# Side-chain replacements in a minibinder for an acyl carrier protein

The target, an acyl carrier protein from Sphingomonadaceae: MEQSRAAILETIQGIVESVLGVPGVAMTEDTTAQDVDGWDSLTHVQIIVAIEQHYNIRFSFSEVAQLENAGSLIDAVLRHTGG

The starting design, an 80-residue minibinder: SSEALREELAELAYEVRDVFEDGEEDAFIEEFEKILRKHGVDERKIREAKRKIRELFEDEGLNVEEIINAIIEIIRKLLQ

Predicted complex (target, then binder):
Amino acid sequence: MEQSRAAILETIQGIVESVLGVPGVAMTEDTTAQDVDGWDSLTHVQIIVAIEQHYNIRFSFSEVAQLENAGSLIDAVLRHTGG
Amino acid sequence: SSEALREELAELAYEVRDVFEDGEEDAFIEEFEKILRKHGVDERKIREAKRKIRELFEDEGLNVEEIINAIIEIIRKLLQ
Repeated sequence: MEQSRAAILETIQGIVESVLGVPGVAMTEDTTAQDVDGWDSLTHVQIIVAIEQHYNIRFSFSEVAQLENAGSLIDAVLRHTGG
Repeated sequence: SSEALREELAELAYEVRDVFEDGEEDAFIEEFEKILRKHGVDERKIREAKRKIRELFEDEGLNVEEIINAIIEIIRKLLQ
């Protein structure tokens, strides 16, 4: 089953909330790490790894380095899941 | 500089899955040490961090995600 962008965003939001230990992180595709309290370079790695675990995928280093916002993260997930 | 150190260590921590799968644990620890020394981290703190990381790699009860998270906690304590 293919995932919609809205469904992927919802999953990412839940992972971010879980890693950061906060409820109600309202995200859009334009949301950057700087927009979210507690999202720093270290929690960024935890979030990326949790996303990889959830979808059973592996991002390349280049893909991770090119992430700019939640939209680019959705793009990366879709590239690996055939969306 | 503290931001730069954090970012370099975060990039290294992300590579742990490759390191673990390829048996490159010693090379990982050497690069971790090199980064810390480059940024002037105290040698006692470097030795302690290396010991903890080696113990994580030797713990057969941990999966890769658990090891990555544990390394991130070691990094957080170093940066305090």

The site is mostly helical. The target's L42, V45, V49, F61 and V64 offer a hydrophobic surface, bordered by polar S41, Q46 and Q53 and charged D40, E52 and R58. The binder meets it with helices 1 and 4.

All structures and binding outcomes here come from computation, and experiments might disagree. Each trial makes its replacements in the incumbent, the best design so far, and is judged against it.

## Trial 1: A to Y at position 10, R to Y at position 76

The binder's A10 rests against the target's S41 and L42, while its R76 hydrogen-bonds to the target's Q46. With tyrosines at both positions, predicted affinity is much lower, and the starting design stays. No reliable binding arrangement emerges. A ring may not fit where alanine's methyl sits, but losing the arginine could also matter.

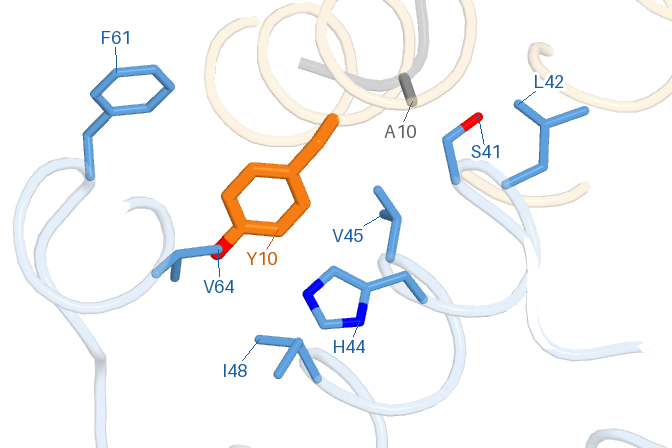
A to Y at position 10, laid onto the earlier design's pose near target S41, L42 and V45, with the old side chain gray, the new one orange and target residues blue. Only one of the repeated predictions is pictured each time, with dashes for its possible hydrogen bonds; only those that persist from model to model count as bonds in the text.

## Trial 2: A to F at position 10, E to N at position 65

These replacements affect the binder's A10, beside target S41 and L42, and its E65, which lies against target V49. Predicted affinity again falls sharply, and neither is kept. The placement of the binder is uncertain. Since R76 is intact this time, bulk at position 10 becomes the shared suspect.

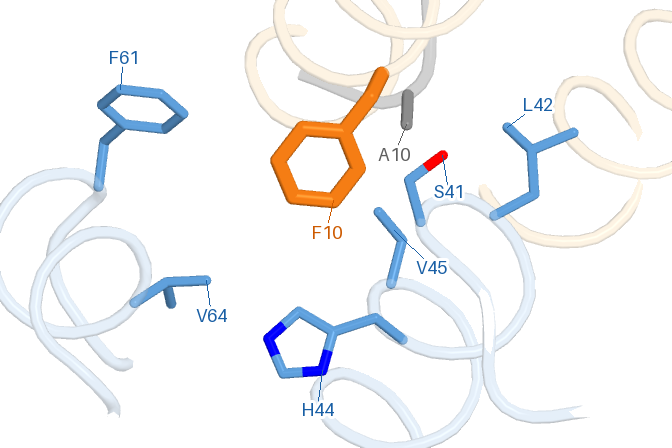
A to F at position 10, with target S41, L42, V45 and F61.

## Trial 3: D to Y at position 18, I to D at position 68

The binder's D18 forms a salt bridge with target R58, and its I68 packs against target V49. The variant has lower predicted affinity and is set aside. Its Y18 only grazes target F59, and its D68 makes little contact with target V45, Q46 and V49. Losing the charge pair and putting a carboxylate against a hydrophobic surface are both plausible costs.

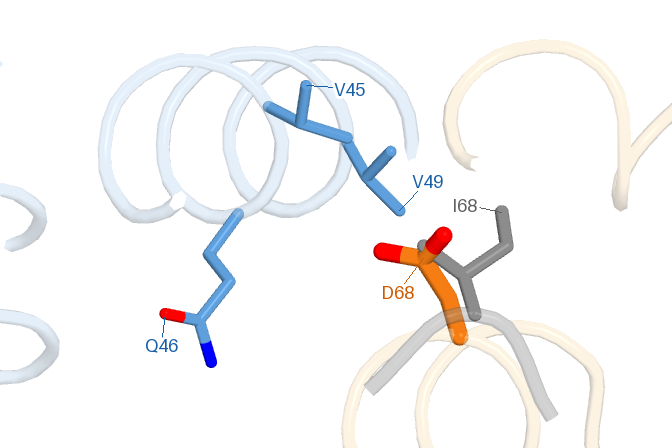
I to D at position 68, with target V45, Q46 and V49.

## Trial 4: R to L at position 6, I to V at position 72

The binder's R6 pairs with target D40 and leans on L42. Its I72 contacts target L42, V45 and Q46. Predicted affinity is higher, making this variant the incumbent.

The new L6 retains target L42 without the salt bridge, and V72 retains target L42 and Q46. Elsewhere, binder R17 gains packing against target E52 and a hydrogen bond to the F59 backbone, binder E65 reaches target A50, and binder R76 loses its bond to Q46. Shorter hydrophobic side chains may let the helices settle more closely, though neither replacement can be credited alone.

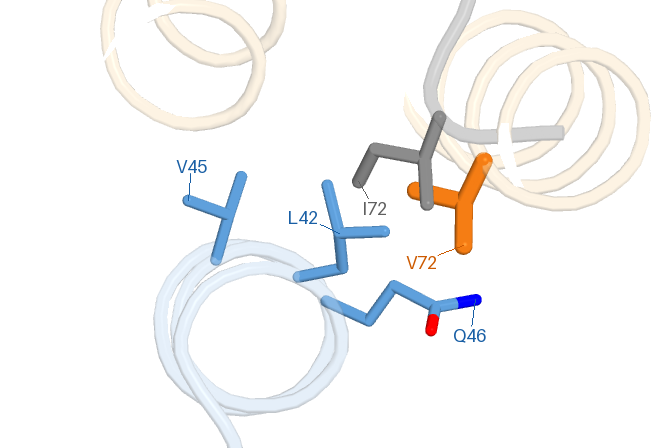
I to V at position 72, with target L42, V45 and Q46.

## Trial 5: Y to L at position 14, E to L at position 65

The binder's Y14 lies against target V45, I48, V49 and V64 and hydrogen-bonds to E52. Its E65 touches target V49, A50 and Q53. The two leucines raise predicted affinity, and both are carried forward.

L14 gives up the hydrogen bond and contacts target V45, F61 and V64, while binder R17 now also touches target V49. L65 keeps the glutamate's neighbours. Leucine probably suits these largely nonpolar surroundings, and at position 65 it avoids the cost of partly burying a charge.

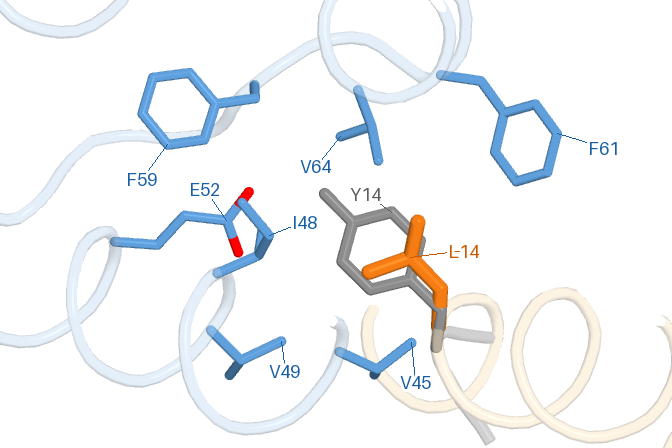
Y to L at position 14, with target V45, V49, E52, F61 and V64.

## Trial 6: A to W at position 10, V to T at position 72

The binder's A10 still sits against target S41 and L42, and its V72 against L42 and Q46. The result is much lower predicted affinity, so the incumbent stands.

W10 reaches target S41, V45, F61 and V64, and T72 adds a hydrogen bond to target Q46. However, position 10 loses target L42, and binder L14 loses target V45. The indole may disrupt the existing packing, and threonine brings a hydroxyl close to a hydrophobic patch. New contacts need not mean a better fit.

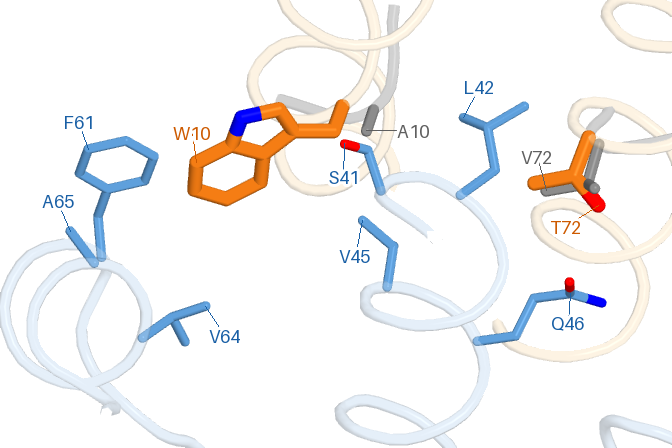
A to W at position 10 and V to T at position 72, with target S41, L42, V45, Q46, F61 and V64.

## Trial 7: A to L at position 10, R to H at position 76

The binder's A10 touches target S41 and L42. Its R76 by now forms a salt bridge with target D40 and rests on L42. Predicted affinity drops steeply, and the pair is discarded. The model gives no dependable pose. Even leucine may be too large at position 10, while histidine, shorter and mostly neutral, is unlikely to reproduce the salt bridge.

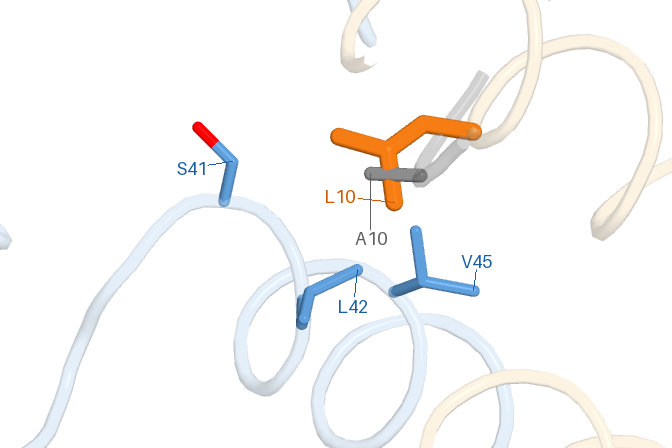
A to L at position 10, with target S41, L42 and V45.

## Trial 8: A to G at position 10, D to E at position 26

The binder's A10 contacts target S41 and L42, whereas its D26, in helix 2, has no lasting contact with the target. This variant has higher predicted affinity and becomes the incumbent.

G10 only brushes target S41, L42 and V45, and E26 stays out of the interface. Glycine usually destabilizes a helix, but here removing the methyl may allow a closer approach. That would fit the losses with larger residues, although a contribution from E26 cannot be excluded.

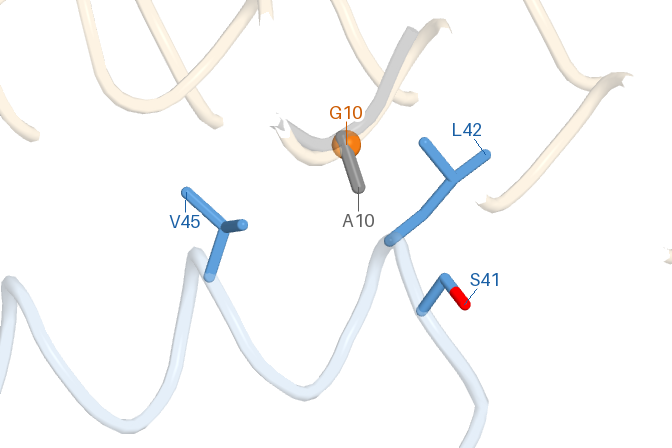
A to G at position 10, with target S41, L42 and V45.

## Trial 9: F to K at position 20, N to D at position 63

The binder's F20 makes no persistent target contact, and its loop residue N63 just reaches target Q53. Predicted affinity is essentially unchanged, and the incumbent remains. K20 and D63 are as peripheral as the residues they replace, which probably explains why the added charges matter little.

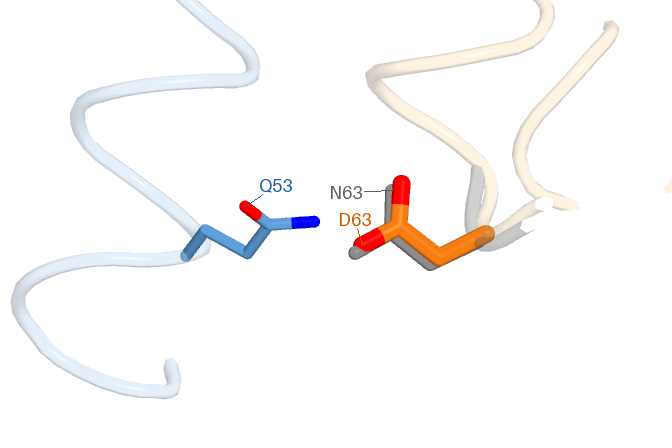
N to D at position 63, with target Q53.

## Trial 10: E to L at position 7, L to R at position 14

The binder's E7 skims target S41, and its L14 packs against target V45, F61 and V64. Predicted affinity is far lower, so neither replacement stays.

L7 remains marginal. R14 keeps target V64, forms a salt bridge with E52 and hydrogen-bonds to the F59 backbone. Meanwhile, binder R17 loses that same backbone bond and its packing on target V49 and E52. The new arginine seems to compete with its neighbour while abandoning hydrophobic contacts, and a new salt bridge from binder E21 to target R58 does not compensate.

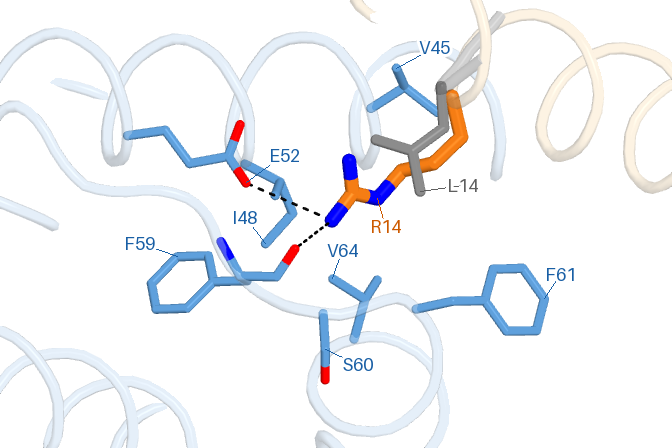
L to R at position 14, with target V45, E52, F59, F61 and V64.

## Trial 11: L to F at position 9, E to A at position 73

The binder's L9 has only a glancing contact with target L42, and its E73 has no stable contact. Predicted affinity holds about level, and the incumbent is retained. Binder L6 picks up target D40, but F9 and A73 engage no further, suggesting that neither position faces the site directly.

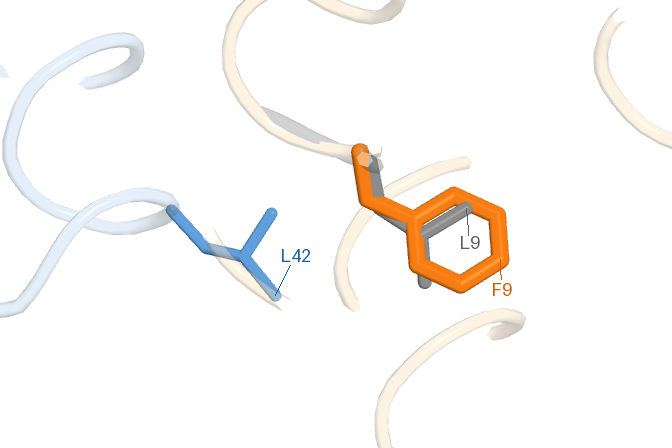
L to F at position 9, with target L42.

## Trial 12: E to A at position 7, I to V at position 68

The binder's E7 lies at the edge of target S41, while its I68 covers target V45 and V49. There is no appreciable change in predicted affinity, and the pair is not adopted. A7 stays peripheral, and V68 keeps target V49 while trading V45 for Q46. Unlike aspartate, valine preserves the hydrophobic character that position 68 appears to need.

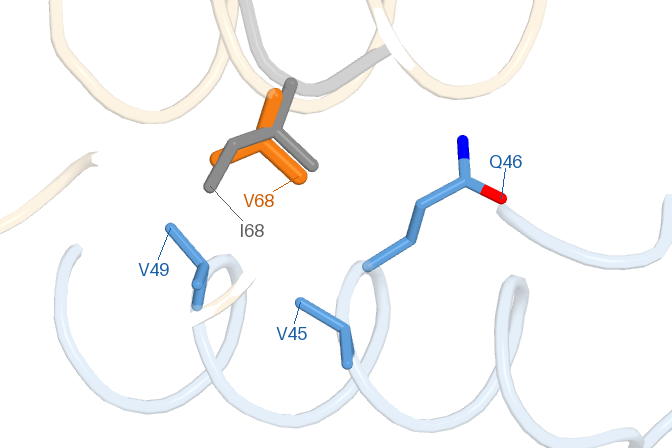
I to V at position 68, with target V45, Q46 and V49.

## Trial 13: L to I at position 6, L to A at position 9

The binder's L6 packs against target L42, which its L9 only grazes. With predicted affinity about the same, the incumbent continues. I6 spreads across target D40, S41 and L42, and A9 remains marginal. Either branched hydrophobic residue seems adequate at position 6.

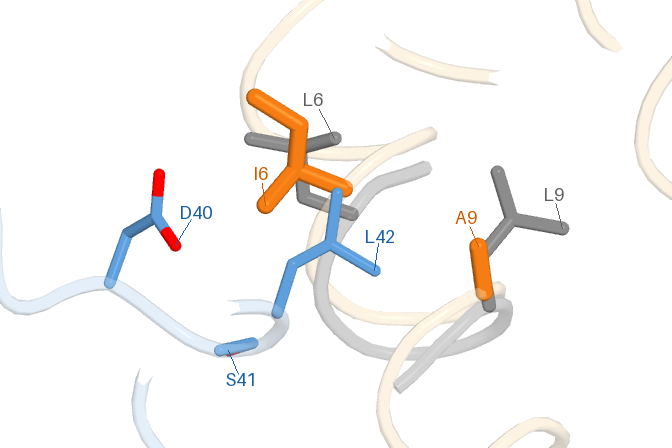
L to I at position 6 and L to A at position 9, with target D40, S41 and L42.

## Trial 14: G to E at position 10, V to E at position 64

The binder's G10 lightly touches target S41, L42 and V45, and the binder's own V64 skims target V49. The glutamates lower predicted affinity greatly and are dropped.

E10 hydrogen-bonds to target S41 and presses against V45. E64 pairs with target R58 but approaches the like-charged E52. Binder D18 loses its salt bridge to R58 as binder E21 gains one, and binder I68 loses target V45. Crowding at position 10 and repulsion at position 64 could both contribute.

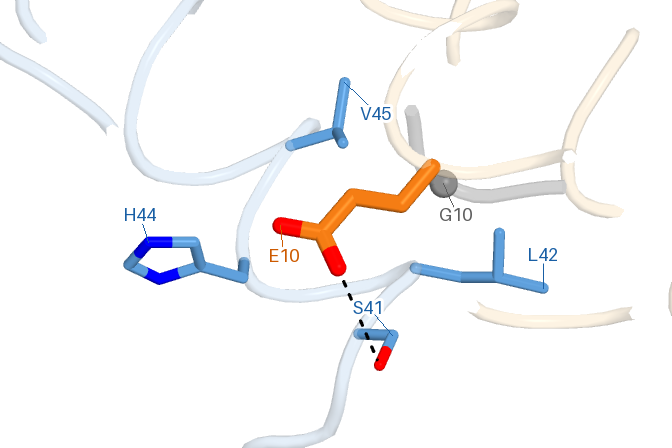
G to E at position 10, with target S41, L42, H44 and V45.

## Trial 15: E to P at position 3, E to A at position 7

The binder's E3 has no consistent target contact, and its E7 barely reaches target S41. Predicted affinity scarcely moves, leaving the incumbent in place. P3 and A7 keep the same distant relationship to the target. Proline is probably tolerated because it sits in the first turn of the helix.

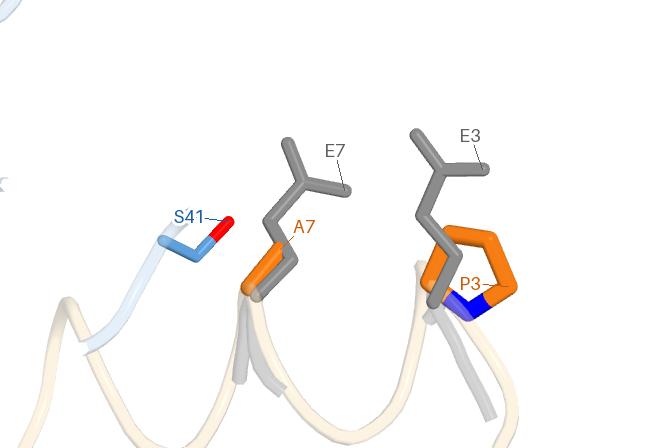
E to A at position 7 and E to P at position 3, with target S41.

## Trial 16: L to V at position 9, V to Y at position 72

The binder's L9 brushes target L42, and its V72 packs against L42 and Q46. Much lower predicted affinity leaves the incumbent unchanged, and the complex has no trustworthy arrangement. Position 9 tolerates both phenylalanine and alanine, so the likelier cause is a tyrosine too large for the space at position 72.

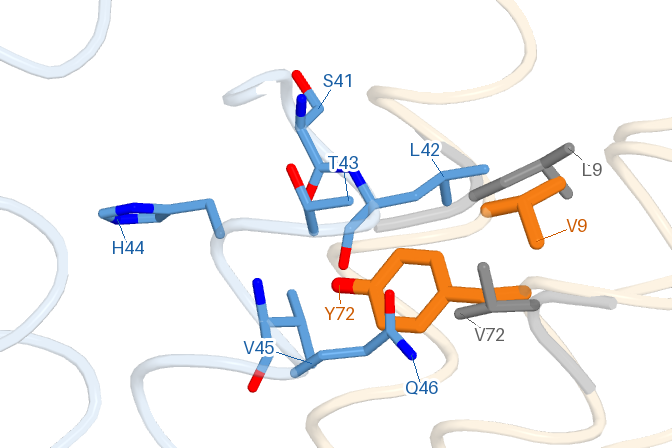
V to Y at position 72 and L to V at position 9, laid onto the earlier design's pose near target L42, V45 and Q46.

## The resulting design

The best design comes from trial 8 and carries the new residues L6, G10, L14, E26, L65 and V72. Its predicted affinity is much higher than that of the starting design, and its interface is modelled with confidence.

Its sequence: SSEALLEELGELALEVRDVFEDGEEEAFIEEFEKILRKHGVDERKIREAKRKIRELFEDEGLNVLEIINAIVEIIRKLLQ

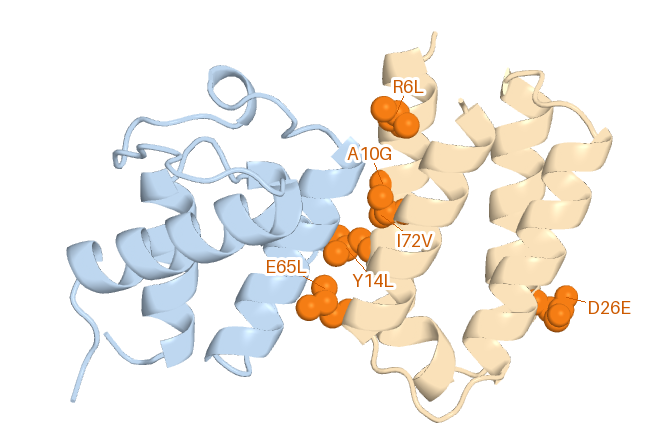
The whole final complex, with the target pale blue, the binder pale orange and side chains that differ from the start as orange spheres.

## What this target wants from a binder

The predictions favor compact hydrophobic side chains across the centre of the site. Binder L6, V72 and I75 surround target L42, binder L14 covers target V45, F61 and V64, and binder L65 and I68 cover target V49. Isoleucine appears acceptable at position 6, as does valine at position 68. Position 10 does best with glycine, and every variant with something larger than alanine there has much lower predicted affinity.

The favored design keeps its polar contacts around the rim. Binder R17 engages target E52 and the F59 backbone, binder D18 pairs with target R58, binder N69 hydrogen-bonds to target Q46, and binder R76 pairs with target D40. Binder positions 3, 7, 9, 20, 63 and 73 look more forgiving.

The predictions argue against bulk at binder positions 10 and 72, charge at 14 and 68, and an acidic residue at 64 near target E52. New polar bonds appear not to pay when they displace existing packing. Because every replacement is tested with a partner, these preferences for individual positions remain inferences.